The target is a putative redox protein from Streptomyces.

Target sequence: MPEKVRFKSVVGPELSGVIDLPEGEIRGWGIFVHGFTLGKNSPAASRVSKQLAREGIGMLRYDNLGLGDSEGDWGDGSFTVKVQDTIRAAALMAERGTPADLLVGHSWGGSAAIAAAAVATGVRAVATIGAPGLMQVRVTGSVTRPGGTAWS

Starting minibinder: MGYRGRINSLKEFRSFIDGLKAAKTLEELSDVLTNLPIEIDSSIDIESDEFLDLFAEFIVVPFNFAKAVNQ

Folding the sequences together gives this model.
Amino acid sequence: MPEKVRFKSVVGPELSGVIDLPEGEIRGWGIFVHGFTLGKNSPAASRVSKQLAREGIGMLRYDNLGLGDSEGDWGDGSFTVKVQDTIRAAALMAERGTPADLLVGHSWGGSAAIAAAAVATGVRAVATIGAPGLMQVRVTGSVTRPGGTAWS
Amino acid sequence: MGYRGRINSLKEFRSFIDGLKAAKTLEELSDVLTNLPIEIDSSIDIESDEFLDLFAEFIVVPFNFAKAVNQ
């Protein structure tokens, strides 16, 4: 059964989320960042999060400002707010004793997750799927090639 | 500009994931991951249940390696 949570956006209003609890041996915890105008119940958010939970990775998925069950005005959101709210979601996970070590982002949420991961303590991997259909994962602790970065 | 891999079918995606699972070291996984991002052919619906399940399975492999490095 998913656990309901709420936390404040960087701009004040309460955001609504759920945590899909990990099954079996706990491997870690993550946060799903949904795409433009979607929500925590969109197929990508719910399907990916539930599958990761079945693999032992507990997953927070939440509605961005002014969408779904979250409070606030959609018009007060921006990419910067989306990134900062991802950091607030990571703080929530840390406060409950389950710090997130995975970020997963869909579409524009993937861009926000990558940006948030640059400053989030303890994130071990960031995975994205976006438009155009590009898929990537970045792993902290430095998977690099000579003459390049970990990611293009 | 780097060379990037491409997945043209769900069968190819499955094979890609199986190849990742065969990696025995972080270095071997790193070699595969440096060809990211991977282009998903437009014929594949990235919003489909089938793709999303494979995407989740894909994530687990590098995540497990990242966790093991610090244990």

All structures and binding outcomes here are computed predictions, not experimental measurements.

## Mutant 1: L36I+L52M

The binder's strand residue Leu36 touches target Gln136 and Val137, while its Leu52, in helix 3, meets target Pro43, Ala44, Arg47 and Val48. With both replaced, predicted affinity is about the same, so the starting design stays. Ile36 only grazes the target strand, and Met52 trades target Pro43 and Arg47 for Ile129. Gains and losses may cancel.

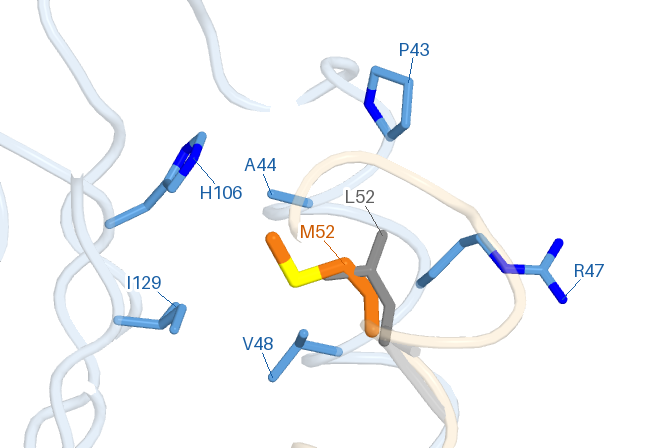
L52M, with the old side chain gray, the new one orange, and target residues including Ala44, Val48 and Ile129 blue. Here and below, any dashes link polar atoms that lie close in one sampled model; a bond that most other predictions lack is treated as absent in the text.

## Mutant 2: F58M

Phe58, in binder helix 3, rests against target Met135 and Val137. The methionine mutant is predicted to bind more weakly and is dropped. It reaches the same partners, but a flexible chain probably fills the space less well than a rigid ring.

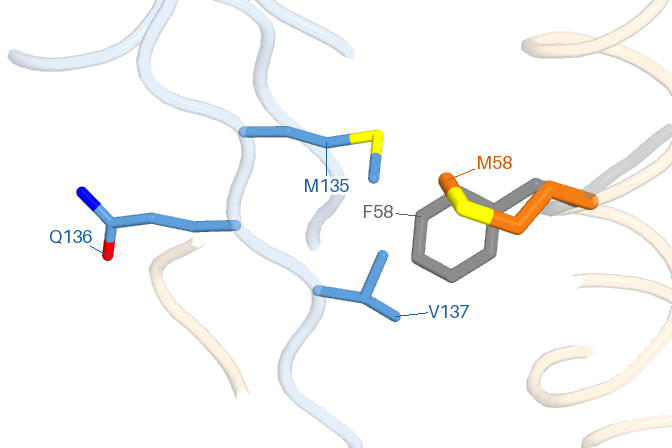
F58M beside target Met135, Gln136 and Val137.

## Mutant 3: D49V+F58M

F58M returns with a substitution at binder Asp49, which forms a salt bridge from helix 3 to target Arg47. Predicted affinity is lower than for the starting design. Val49 loses the bridge, but F58M is unfavorable alone, so the valine's cost is unclear.

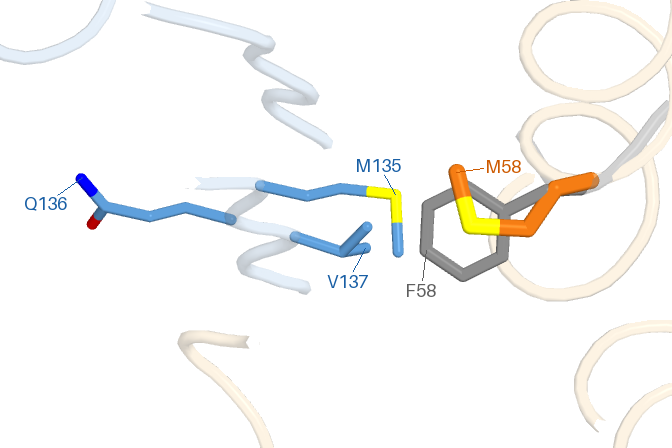
F58M in the double mutant, near target Met135 and Val137.

## Mutant 4: P62L

Pro62, within binder helix 3, touches target Val137. With leucine here, the binder is predicted to bind more tightly and becomes the best design so far. Leu62 also reaches target Ala125 and Ala127, and binder Phe65 gains target Val139 and Val143. Leucine likely fills this hydrophobic surface better while restoring a helical backbone hydrogen bond that proline cannot donate.

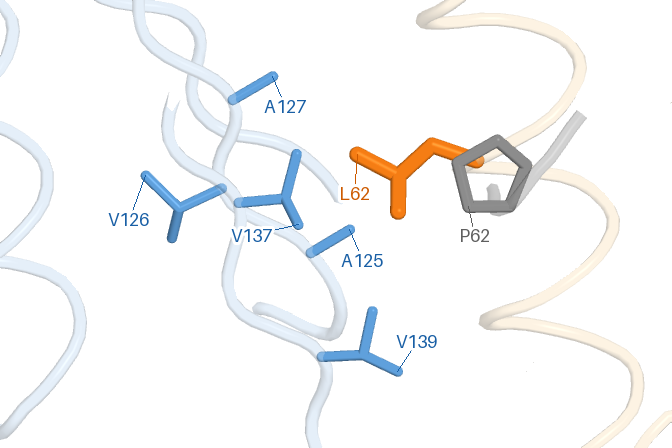
P62L with target Ala125, Ala127 and Val137.

## Mutant 5: F55W+N64D

In binder helix 3, Phe55 lies against target Val104, Ala127, Thr128, Ile129 and Met135, and Asn64 hydrogen-bonds to target Arg27. Predicted affinity hardly moves, and neither substitution is kept. Trp55 exchanges target Ala127 for Val48, and Asp64 forms a salt bridge with target Arg27, perhaps replacing like with like.

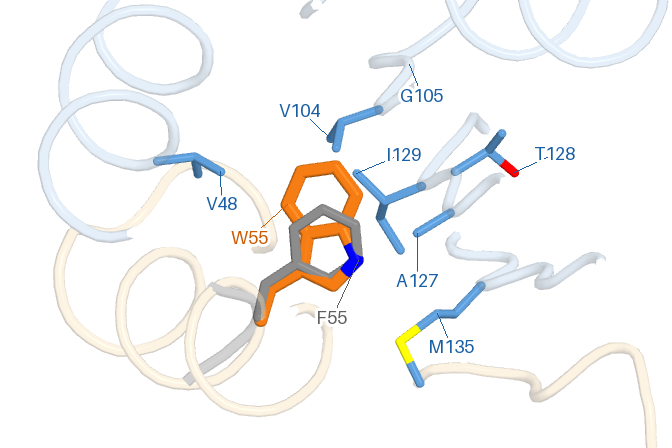
F55W among target Val48, Val104, Ile129 and Met135.

## Mutant 6: I40N+A66D

Binder Ile40 pairs its strand backbone with target Gly133, and Ala66 in helix 3 touches target Arg124. This mutant is predicted to bind far more weakly and is discarded. Asp66 gains a salt bridge to target Arg124, but binder positions 38 and 40 lose their backbone hydrogen bonds. Disrupted strand pairing is a plausible cause, though neither substitution is tested alone.

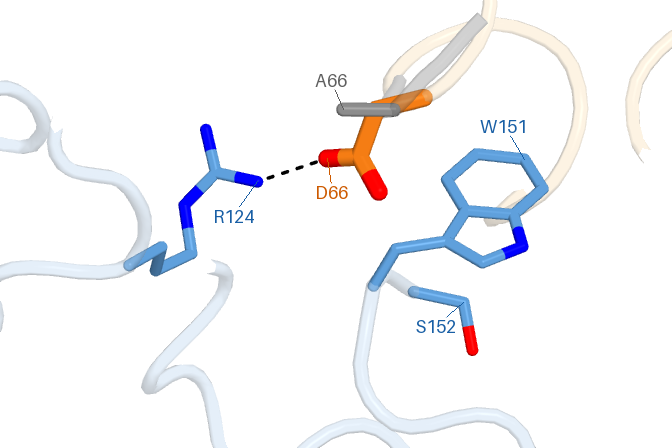
A66D near target Arg124 and Trp151, with the old binder laid onto the new pose.

## Mutant 7: L36A

In the best design so far, binder Leu36 contacts target Val137. Shortening it leaves predicted affinity essentially unchanged, and leucine stays. Ala36 makes no lasting contact, suggesting that the larger side chain contributes little.

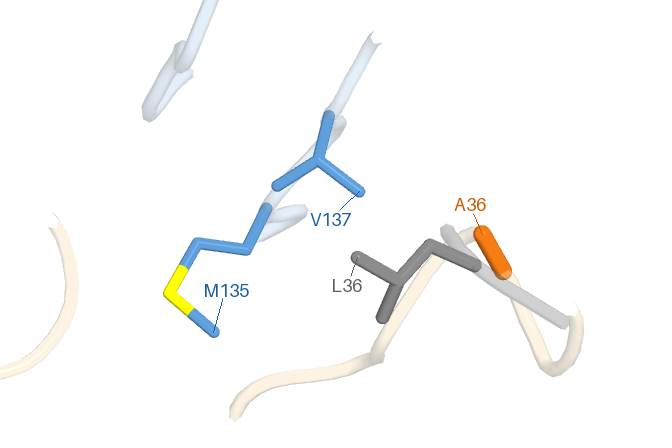
L36A beside target Met135 and Val137.

## Mutant 8: V60M

Val60, in binder helix 3, touches target Glu55. The mutant is predicted to bind about as tightly and is not kept. Met60 also reaches target Leu52 and Ile57, but binder Ala56 and Phe63 lose contacts, possibly offsetting the gain.

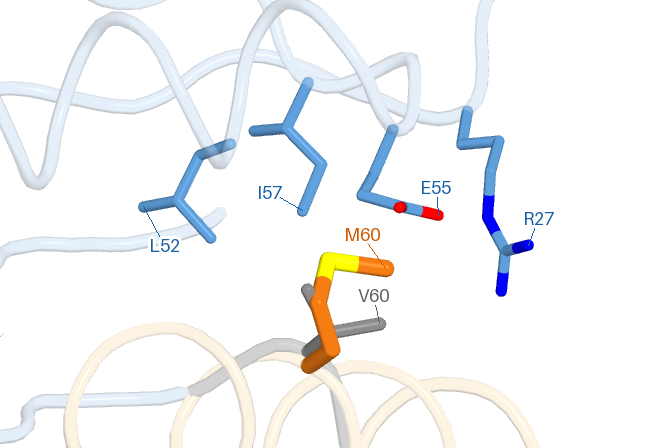
V60M with target Leu52, Glu55 and Ile57.

## Mutant 9: A23P+S30L

The binder's loop residue Ala23 brushes target Trp151, and its Ser30, in helix 2, meets target Val143. Predicted affinity is far lower, so both originals stay. Leu30 keeps its partner, Pro23 has none, and binder Leu62 loses target Ala125 and Ala127. Proline may distort the loop and shift the helices, but the two effects cannot be separated.

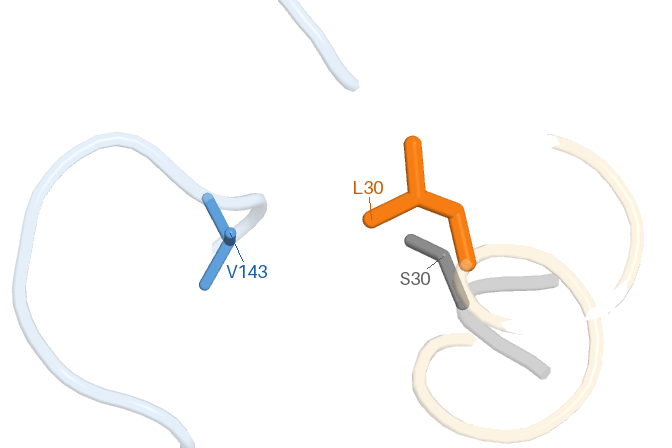
S30L beside target Val143.

## Mutant 10: E47D

From a binder loop, Glu47 hydrogen-bonds to target His106. Aspartate gives similar predicted affinity and is not adopted. The bond survives, so either length of acidic side chain seems adequate.

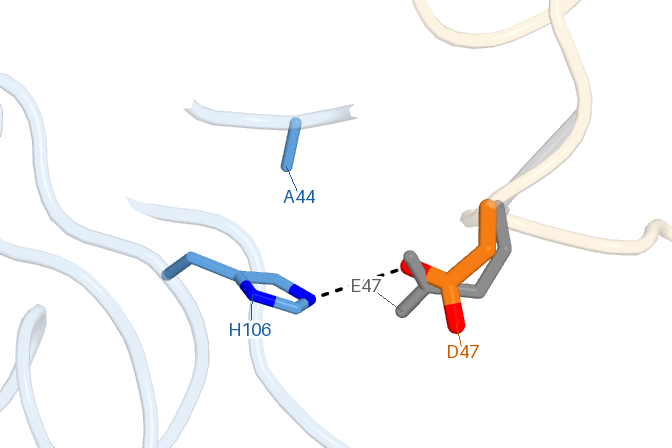
E47D near target Ala44 and His106.

## Mutant 11: K24E

The binder's loop residue Lys24 skims target Thr149, Ala150 and Trp151. Reversing its charge makes no clear difference to predicted affinity, and lysine stays. Glu24 has no persistent partner, consistent with a peripheral position.

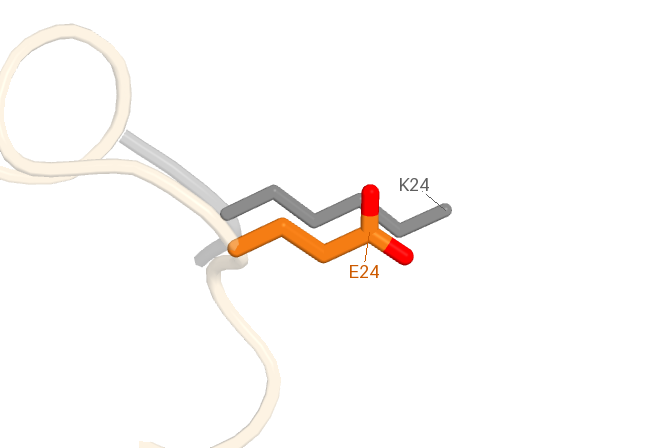
K24E, with no target residue close enough to draw.

## Mutant 12: E27R

Glu27, in binder helix 2, lies against target Pro146 and hydrogen-bonds to the backbone of target Gly147. With arginine, predicted affinity is much lower, and the mutant is dropped. Both contacts disappear. Glutamate probably anchors this target loop by accepting a hydrogen bond, which arginine's side chain cannot do.

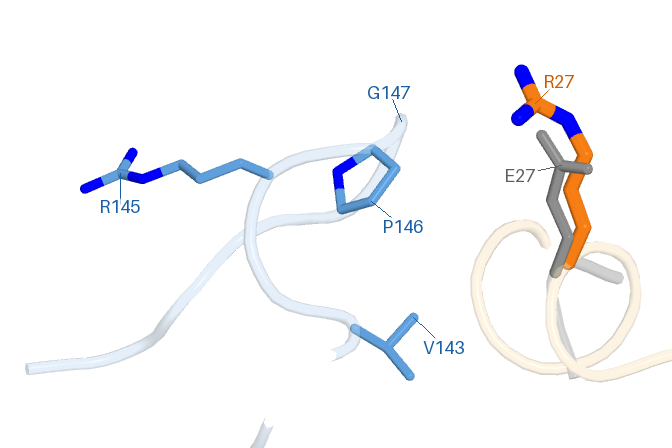
E27R near target Arg145, Pro146 and Gly147.

## Mutant 13: F13I

Phe13 reaches from binder helix 1 to target Met135. The isoleucine mutant is predicted to bind much more weakly and is set aside. Binder Ile13 and Ile38 both lack packing against that methionine, although binder Phe16 now touches it. The ring at position 13 likely organizes a hydrophobic cluster that the shorter isoleucine cannot sustain.

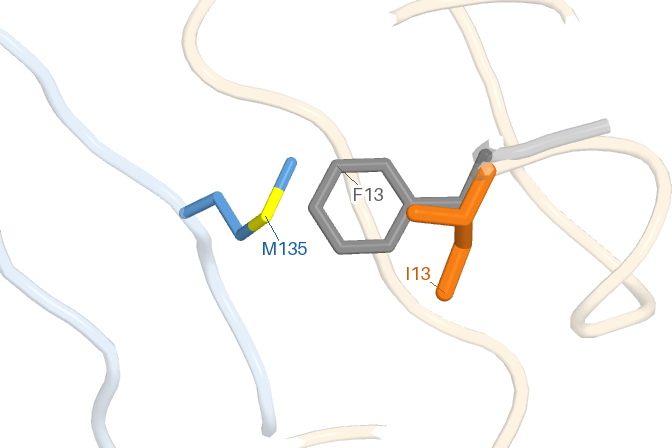
F13I beside target Met135.

## Mutant 14: P37R

Pro37, in the binder's strand, contacts target Gln136. Predicted affinity is higher with arginine, making P62L+P37R the best design so far. Arg37 touches target Leu134 and hydrogen-bonds to target Gln136, while binder Thr34 gains a backbone bond to target Val139. The side chain may help, or removing proline may let the strands pair further.

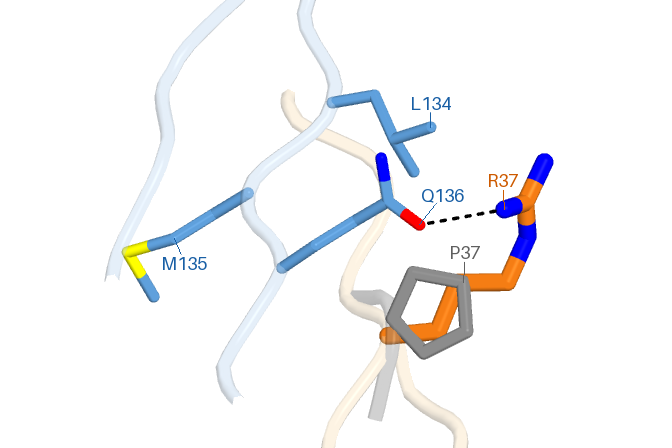
P37R with target Leu134, Met135 and Gln136.

## Mutant 15: S30E+R37N

Binder Ser30 touches target Val143, and binder Arg37 meets target Leu134 and Gln136. Replacing both leaves predicted affinity level, so neither substitution is kept. Glu30 hydrogen-bonds to the target's Val143 backbone, and Asn37 to target Gln136 and Arg138. Position 37 may therefore not need a positive charge.

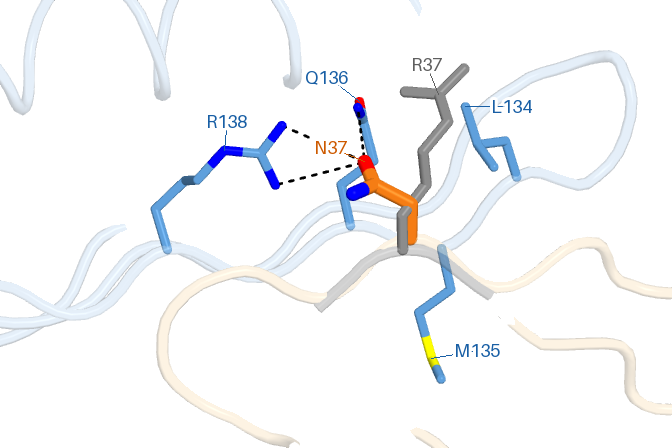
R37N near target Leu134, Gln136 and Arg138.

## Mutant 16: L36A+F63H

Binder Leu36 now lies along target Met135 to Val137, while Phe63, in binder helix 3, meets target Arg27, Gly28, Ile57, Asp101 and Leu102. The mutant is predicted to bind more tightly, and both substitutions join the best design so far. Ala36 retains the backbone bond to target Val137. His63 keeps most ring contacts and adds a hydrogen bond to target Asp101. Histidine plausibly suits this partly polar site, but L36A was neutral only in an earlier background, so the credit remains shared.

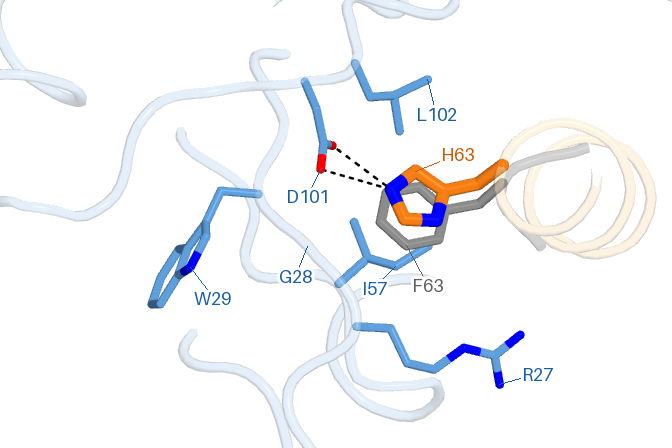
F63H among target Arg27, Ile57, Asp101 and Leu102.

## Mutant 17: L52M+I59F

In helix 3, binder Leu52 touches target Pro43, Ala44 and Val48, and binder Ile59 sits among target Leu52, Leu102, Val104 and Ala127. Predicted affinity is far lower, and the pair is rejected. Met52 retains only target Ala44, while Phe59 keeps the same partners. Because L52M was tolerated in mutant 1, crowding by the ring is a reasonable but unproven explanation.

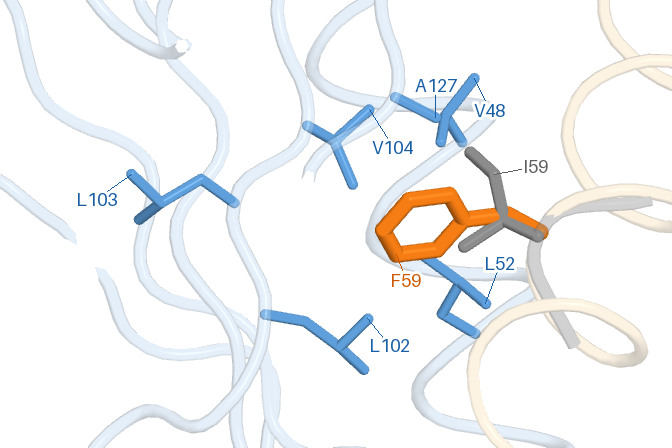
I59F among target Leu52, Leu102, Val104 and Ala127.

## Mutant 18: R37E

Binder Arg37 rests against target Leu134 and Gln136. The glutamate mutant is predicted to bind about equally well, so arginine stays. Glu37 hydrogen-bonds to target Gln136. Since arginine, asparagine and glutamate all serve, the earlier gain probably reflects replacing proline with a polar residue rather than adding charge.

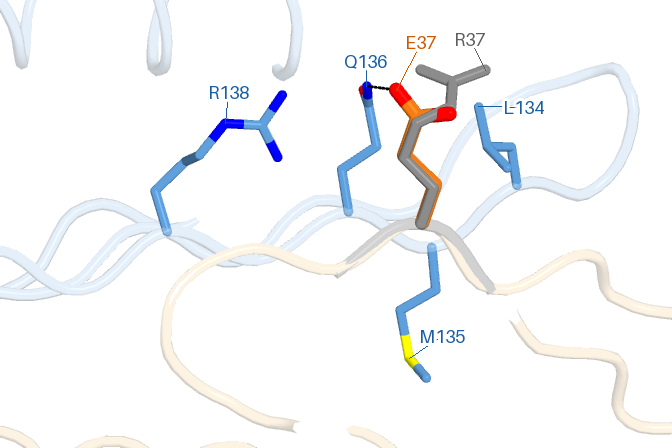
R37E near target Leu134, Gln136 and Arg138.

## The final design

The best design overall carries L36A+P37R+P62L+F63H. Its interface is confidently modelled, and its predicted affinity is far higher than the starting design's.

Final sequence: MGYRGRINSLKEFRSFIDGLKAAKTLEELSDVLTNARIEIDSSIDIESDEFLDLFAEFIVVLHNFAKAVNQ

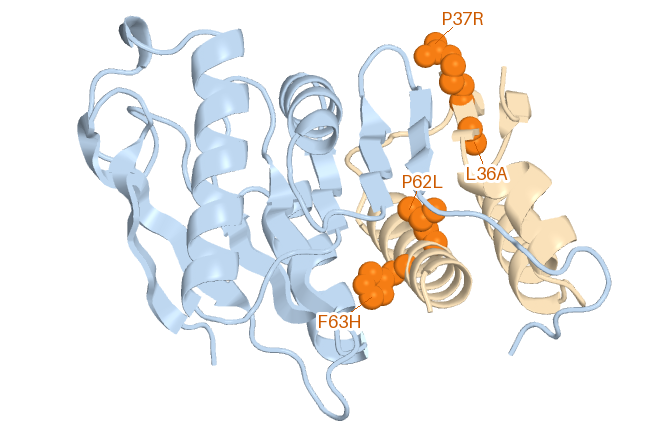
The final complex, with the target pale blue, the binder pale orange and the substituted side chains as orange spheres.

## What this target wants

The predictions favor a binder that lays a hydrophobic helix face on the target and pairs a strand alongside it. Binder Leu52, Phe55, Phe58, Ile59 and Leu62 form that face, with Phe13 helping to cover target Met135. The pairing uses the backbone of binder positions 34, 36, 38 and 40, so alanine suffices at 36 and varied polar residues fit at 37.

Around this core, the models favor matched polar groups: binder Glu27 for the target's Gly147 backbone, an acid at 47 for target His106, and His63 for target Asp101. They argue against proline at binder positions 37 and 62, losing the rings at 13 and 58, and arginine at 27. Less certainly, because the evidence comes from double mutants, they also warn against asparagine at 40, extra bulk at 59 and proline at 23.